# Side-chain swaps in a minibinder against a DUF3140 domain-containing protein

The target is a DUF3140 domain-containing protein from Actinomycetes.

Target sequence: MTSERVDPDGELLWEEFHRVVNMTSEELRVWLLTDASDEEAFRPGPSLGAAELGRKVLHVLGKRKVDLTDDDLATMRATIEFVEDHAEGPAEDDRRRHALMSVGHDPLRP

Starting binder sequence: SEEEDRAQTRLLEAFEATRGELKAEYHRVAREGDPGDPETRRKLDDIQARYAELVAYRKRRGAELLERKRRREQ

Modelled complex:
């Protein structure tokens, strides 16, 4: 019997989430506290909401796999979807890069 | 430490709440106002200024909290 309490679908989600989030929790925390900008939140049109999701990502990163709640799984799904939705775009688009970093994904990392 | 992490989380939560209020106000003014009216533009500019102040506060307070955590871990 495994020590994990997450079902197989949750296990795959957890693995994909941690593959996508390529910043450490400390790196993400520093980014959110000091460098993150949400100035696009006041632009006309849809808000990316990246920093709000990033705080939830930071919370998930501090949990053991067995302690994940349904809200945490929703955060993990939203994070993967966010990164996939922003995977394509101009390399020099600071807005896209900063939004991705705010959920724990730095696209300039190998 | 858990106490520093909680303080950092509270700062992020408070920032997010205030940003949400400013964003809602911004979109309401933009939707309801006449785009050619100088008063509408003035209100939108004021909200942007308040947001810039909020961001500056988060960055300053965030740096203070990160420095406090670093000192306690030495």
């Amino acid at each position: 019997m495994t020590s994990e309490r997450v079902d197989p679908d949750g296990e795959l989600l957890w693995e994909e989430f941690h593959r996508v989030v390529n910043m450490t929790s400390e790196e993400l925390r520093v980014w959110l506290l000091t460098d993150a900008s949400d100035e696009e939140a006041f632009r006309p049109g849809p808000s990316l909401g990246a920093a709000e999701l990033g705080r939830k990502v930071l919370h998930v990163l501090g949990k053991r796999k067995v302690d994940l709640t349904d809200d945490d799984l929703a955060t993990m799904r939203a994070t993967i979807e966010f990164v996939e939705d922003h995977a394509e775009g101009p390399a020099e688009d600071d807005r896209r890069r900063h939004a991705l970093m705010s959920v724990g994904h730095d696209p300039l990392r190998p | 430490s858990e106490e520093e992490d909680r303080a950092q989380t509270r700062l992020l939560e408070a920032f997010e709440a205030t940003r949400g209020e400013l964003k809602a106000e911004y979109h309401r003014v933009a939707r309801e106002g006449d785009p050619g009216d100088p008063e509408t533009r003035r209100k939108l500019d004021d909200i942007q200024a308040r947001y810039a102040e909020l961001v500056a506060y988060r960055k300053r307070r965030g740096a203070e909290l990160l420095e406090r955590k670093r000192r306690r871990e030495q």

All structures and outcomes described here are computed predictions, and none has been tested by experiment.

## 1. Q8W

In the Q8W variant, the predicted interaction with the target is weakened. Gln8, in the binder's first helix, hydrogen-bonds to target Arg29 and rests against both Arg29 and Leu33. With tryptophan there, the binder has no reliably modelled position, perhaps because the bulky indole cannot reproduce the amide's fit. The starting design remains the current lead, on which the next swap is made.

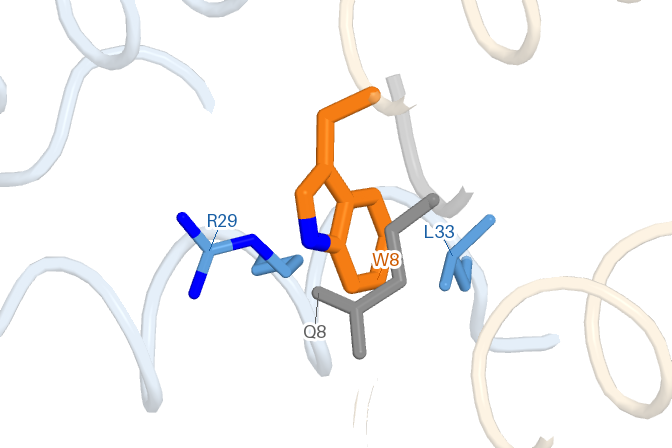
The Q8W swap, with the old side chain in gray, the new one in orange and target Arg29 and Leu33 in blue. These views use one predicted model apiece and draw its polar contacts as dashes; some don't hold up in repeat predictions, and the text doesn't count them.

## 2. E16W

What E16W does to predicted binding is strengthen it. Glu16, in the binder's first helix, lies against target Glu52 and Arg55 and forms a salt bridge with the latter. Tryptophan gives up the bridge but stays against Arg55. A plausible reading is that an aromatic face suits the arginine while removing a negative charge from beside Glu52. Elsewhere, binder Lys23 gains contact with target Phe42, and binder Tyr26 loses its hydrogen bond to that residue's backbone. E16W is carried forward.

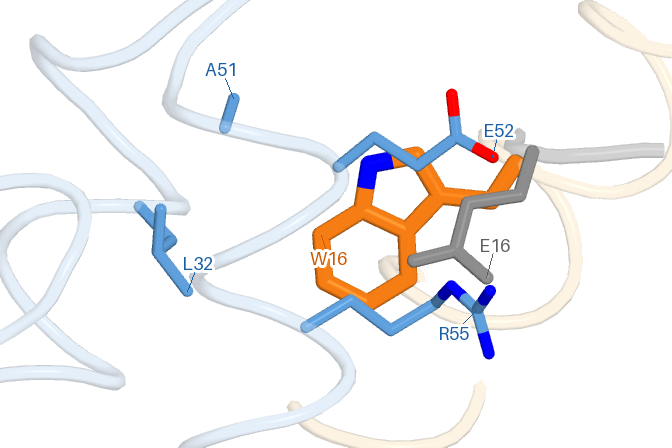
The E16W swap with target Leu32, Ala51, Glu52 and Arg55.

## 3. K59E

The effect of K59E on predicted binding is strongly negative. In the current lead, Lys59 of the second helix touches target Thr34 and Asp35, whereas the variant yields no dependable arrangement of the complex. Reversing the charge would put a carboxylate near Asp35, so repulsion is a likely cause. The lysine is kept.

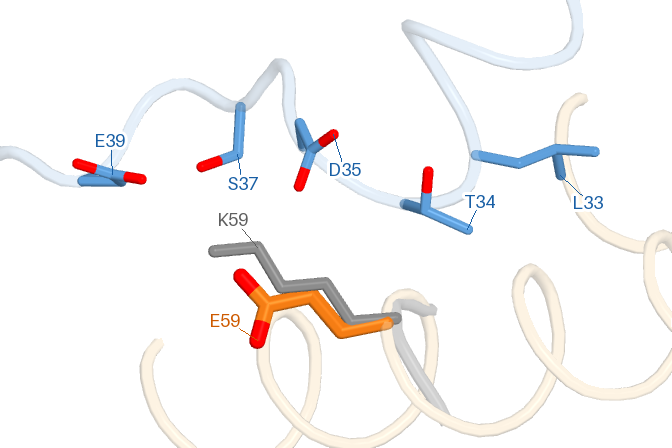
The K59E variant laid onto the earlier design's pose, with target Leu33, Thr34, Asp35, Ser37 and Glu39.

## 4. L66R

Against the target, the L66R form is predicted to perform far worse than the current lead. Leu66, late in the binder's second helix, makes nonpolar contact with target Val30 and Leu33. The arginine variant cannot be placed with confidence. A long, charged side chain is costly to withdraw from water and probably suits this hydrophobic patch poorly, and the swap is dropped.

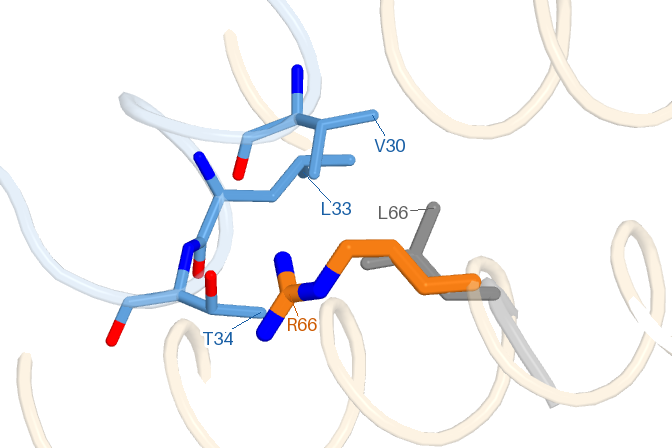
The L66R variant superimposed on the earlier design's pose, with target Val30, Leu33 and Thr34.

## 5. R19Q

In the R19Q variant, the modelled interaction with the target is greatly weakened. Arg19, in the first helix of the current lead, forms a salt bridge with target Glu52. Glutamine is shorter and uncharged, and no trustworthy pose emerges with it. This particular lead may depend on the arginine's reach or charge, and Arg19 stays.

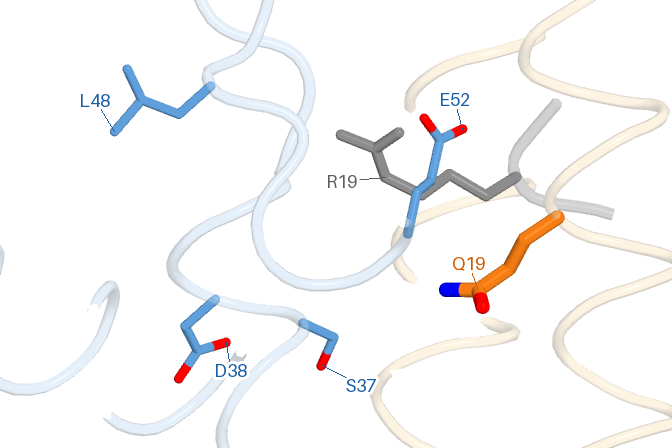
The R19Q swap with target Ser37, Asp38, Leu48 and Glu52.

## 6. L22R

What L22R does to computed binding is weaken it sharply. Leu22, in the binder's first helix, sits against Phe42, an aromatic residue in a target loop. With arginine, the binder's placement becomes uncertain. The phenyl ring presumably favors a compact hydrocarbon neighbor over a charged one. The current lead keeps its leucine.

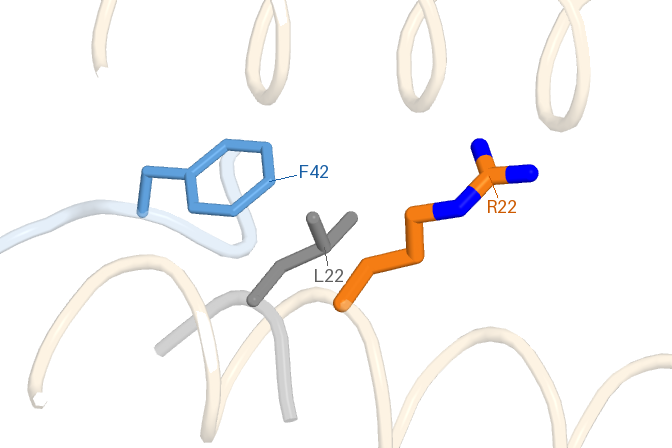
The L22R swap with target Phe42.

## 7. I47M

The effect of I47M on expected binding is strongly negative. Binder Ile47 meets target Phe42 from the second helix, and the methionine variant has no reliable pose. Both side chains are hydrophobic, so the contacts offer no clear explanation, although branched isoleucine may give the ring a firmer surface than flexible methionine does. The swap is set aside.

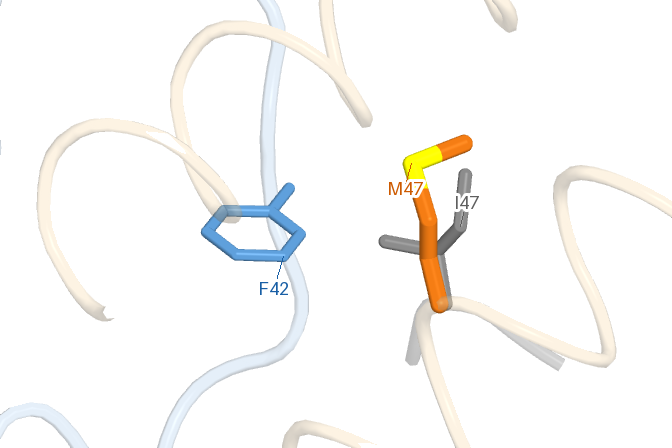
The I47M variant laid onto the earlier design's pose, with target Phe42.

## 8. Y51H

Against the target, the Y51H form is predicted to perform better than the current lead. Tyr51, in the binder's second helix, touches target Phe42. Histidine keeps that contact and adds one with target Glu40, while binder Lys23 gains a salt bridge with target Glu52. The smaller polar ring may let this acidic loop settle more comfortably against the binder. The current lead becomes E16W+Y51H.

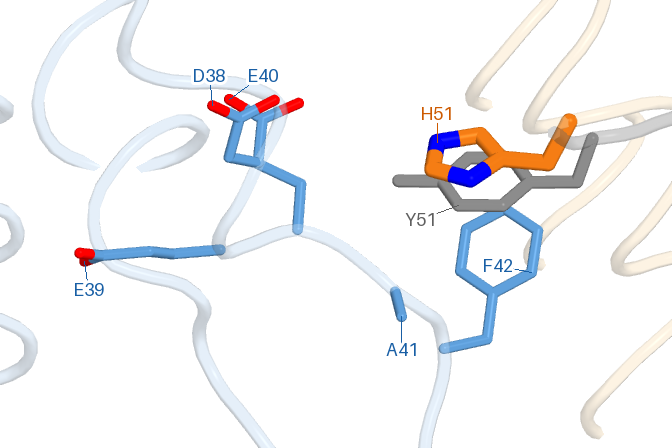
The Y51H swap with target Asp38, Glu39, Glu40, Ala41 and Phe42.

## 9. Q8W

In the Q8W variant of this new lead, the predicted interaction is greatly weakened. Tryptophan touches target Arg29 and Leu33, as binder Gln8 does, but lacks the hydrogen bond to Arg29. Binder Asp5 also stops packing against Arg29, and binder Gln48 loses both its packing with target Phe42 and its hydrogen bond to that backbone. Although binder Arg19 gains a salt bridge with target Asp38, the large ring appears to unsettle the wider interface. Gln8 is retained.

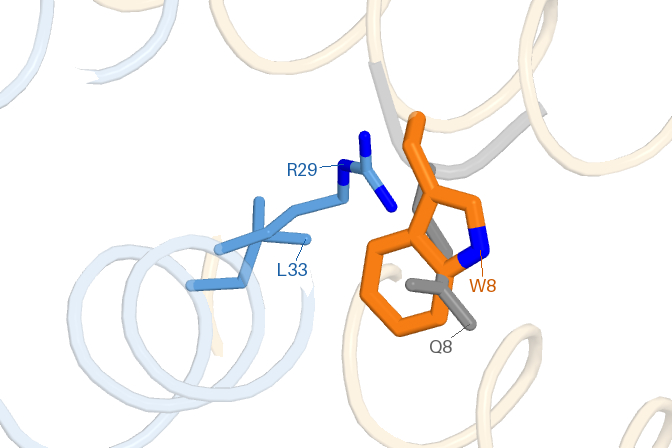
The Q8W swap with target Arg29 and Leu33.

## 10. R19S

What R19S does to modelled binding is weaken it severely. In the current lead, Arg19 lies against target Phe42. Serine makes no consistent contact with the target, and binder Gln48 loses its hydrogen bond to the Phe42 backbone. Serine is probably too short to span the gap to the target loop, and it is not carried forward.

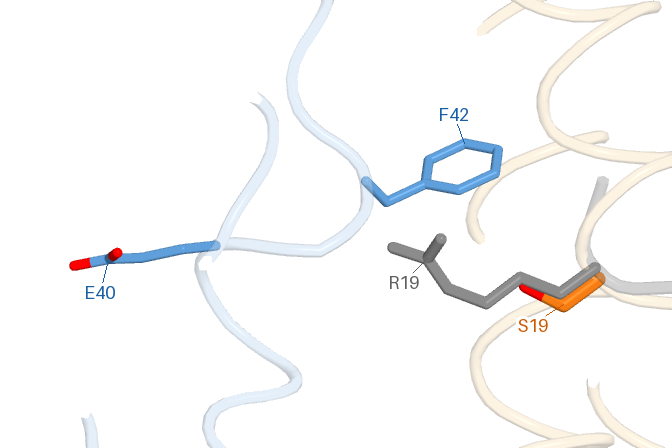
The R19S swap with target Glu40 and Phe42.

## 11. L66V

The effect of L66V on predicted binding is strongly positive. Binder Leu66 touches target Val30 in the current lead, and valine does the same, so the contacts do not account for the gain. Taken with L66R, the result suggests that the site prefers a nonpolar side chain and accommodates a compact one more easily. The current lead becomes E16W+Y51H+L66V.

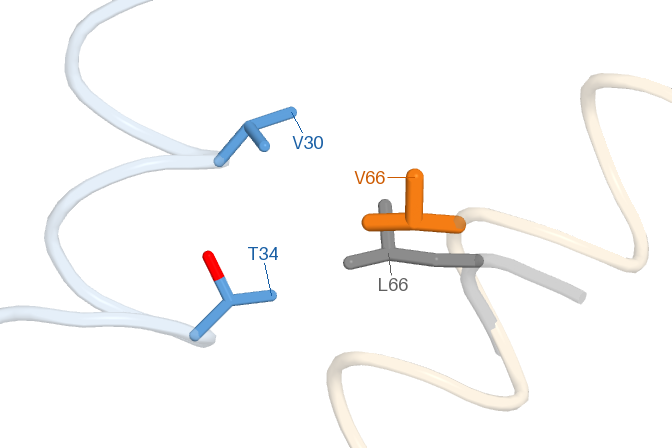
The L66V swap with target Val30 and Thr34.

## 12. A63R

Against the target, the A63R form is expected to perform on a par with the current lead. Ala63, in the binder's second helix, only grazes target Thr34. Arginine rests against Thr34, hydrogen-bonds to its backbone and forms a salt bridge with target Asp35. These added interactions may merely repay the cost of ordering and desolvating a flexible side chain. Alanine is kept.

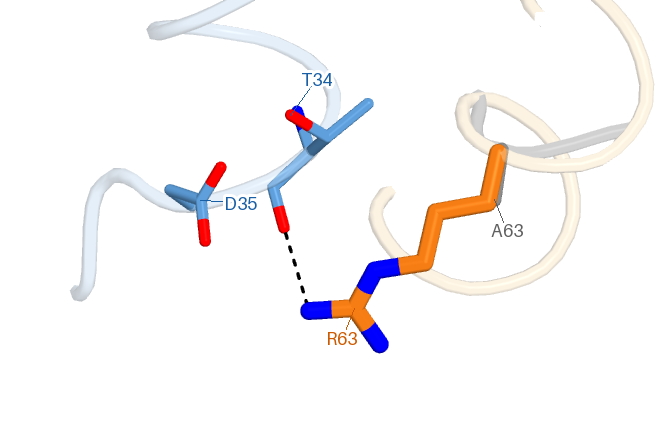
The A63R swap with target Thr34 and Asp35.

## 13. H51Q

In the H51Q variant, the computed interaction with the target is preserved. In the current lead, His51 hydrogen-bonds to target Asp38 and touches Asp38, Ala41 and Phe42. Glutamine retains only the Phe42 contact. The hydrogen bond thus seems dispensable, and a polar side chain smaller than tyrosine that still reaches Phe42 may be enough. With no clear gain, His51 stays.

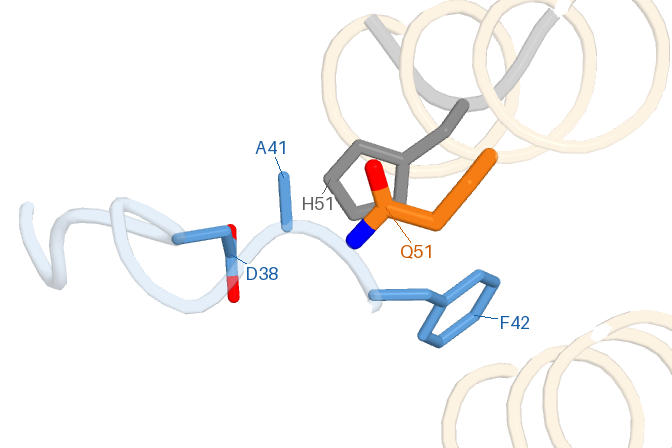
The H51Q swap with target Asp38, Ala41 and Phe42.

## 14. A63E

What A63E does to predicted binding is leave it essentially as is. Glutamate makes fuller contact with target Thr34 than binder Ala63 does. Since alanine, arginine and glutamate all fare alike, position 63 probably lies at the rim of the interface, where water can accommodate either charge. The current lead is unchanged.

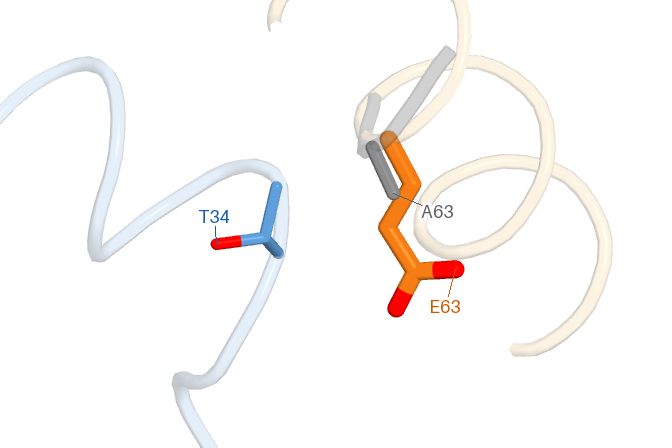
The A63E swap with target Thr34.

## 15. R19Q

The effect of R19Q on modelled binding is neutral in the E16W+Y51H+L66V background. Binder Arg19 forms salt bridges with target Asp38 and Glu52 and touches Ala41, whereas glutamine offers only a hydrogen bond to Asp38. Binder Arg58 gains a salt bridge with Asp38, and binder Trp16 loses contact with target Ala51.

The same swap is very costly in variant 5, before Y51H and L66V are present. The improved lead may be better able to absorb the lost charge, perhaps helped by Arg58, so a swap's outcome needs to be read alongside its background. The current lead keeps Arg19.

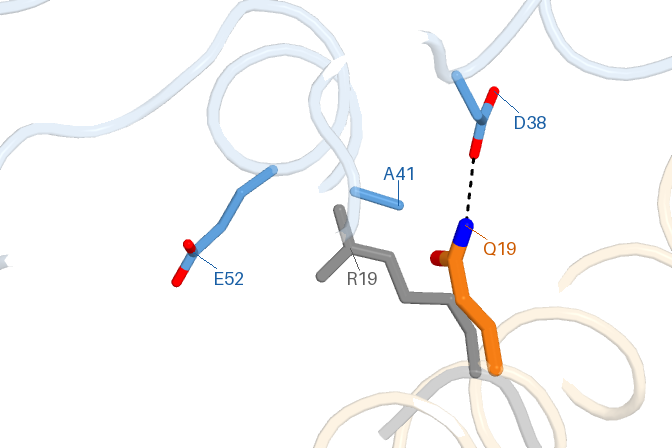
The R19Q swap with target Asp38, Ala41 and Glu52.

## 16. Q8Y

Against the target, the Q8Y form is predicted to perform far worse than the current lead. Binder Gln8 still hydrogen-bonds to target Arg29 and lies against Arg29 and Leu33, while the tyrosine variant cannot be positioned reliably. Together with both Q8W variants, this suggests that the site needs the slim shape or bonding geometry of the amide, which neither ring supplies. The swap is dropped.

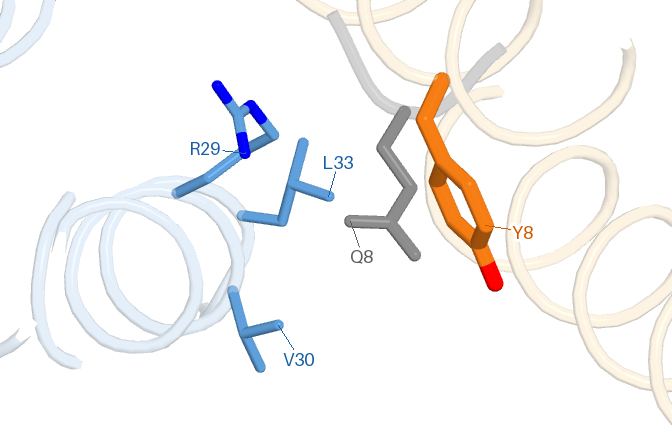
The Q8Y swap with target Arg29, Val30 and Leu33.

## 17. L22G

In the L22G variant, the predicted interaction with the target is greatly weakened. Glycine removes the side chain with which binder Leu22 meets target Phe42, and no dependable pose remains. It may also loosen the first helix. Since arginine fares poorly here too, the simplest inference is that Phe42 needs a nonpolar surface at this position. Leu22 is retained.

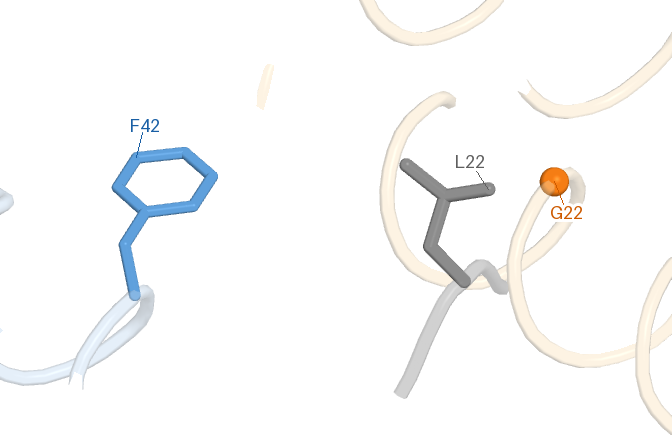
The L22G swap with target Phe42.

## The best design and what the target favors

The best design in the series is E16W+Y51H+L66V, which has a confidently modelled interface and is predicted to bind far better than the starting design.

Final binder sequence: SEEEDRAQTRLLEAFWATRGELKAEYHRVAREGDPGDPETRRKLDDIQARHAELVAYRKRRGAELVERKRRREQ

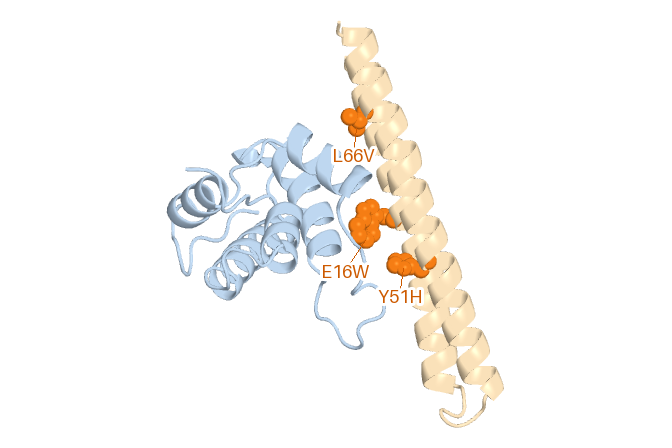
The whole final complex, with the target in pale blue, the binder in pale orange and the side chains changed by E16W+Y51H+L66V as orange spheres.

The predictions favor a binder that surrounds target Phe42 from both helices, using Leu22, Lys23, Tyr26, His27, Ile47, Gln48 and His51. Branched hydrophobic side chains are preferred at positions 22 and 47. Position 51 favors a medium-sized polar residue, with histidine ahead of tyrosine and glutamine about equal to histidine.

Along the target stretch from Arg29 to Ala36, they favor binder Gln8 hydrogen-bonded to Arg29, a compact nonpolar Val66 against Val30, and Lys59 beside Asp35. Binder Leu11 and Leu12 cover target Leu33, binder Asp5 pairs with target Arg29, and binder Arg58 bonds to the target backbone, although no variant tests these positions.

Near target Glu52 and Arg55, tryptophan is favored over glutamate at binder position 16. Arginine is the safest choice at position 19, where glutamine is tolerated only in the best background. Position 63 accepts either charge without benefit.

The binder swaps that the predictions advise against are large aromatics at 8, serine at 19, arginine or glycine at 22, methionine at 47, glutamate at 59 and arginine at 66.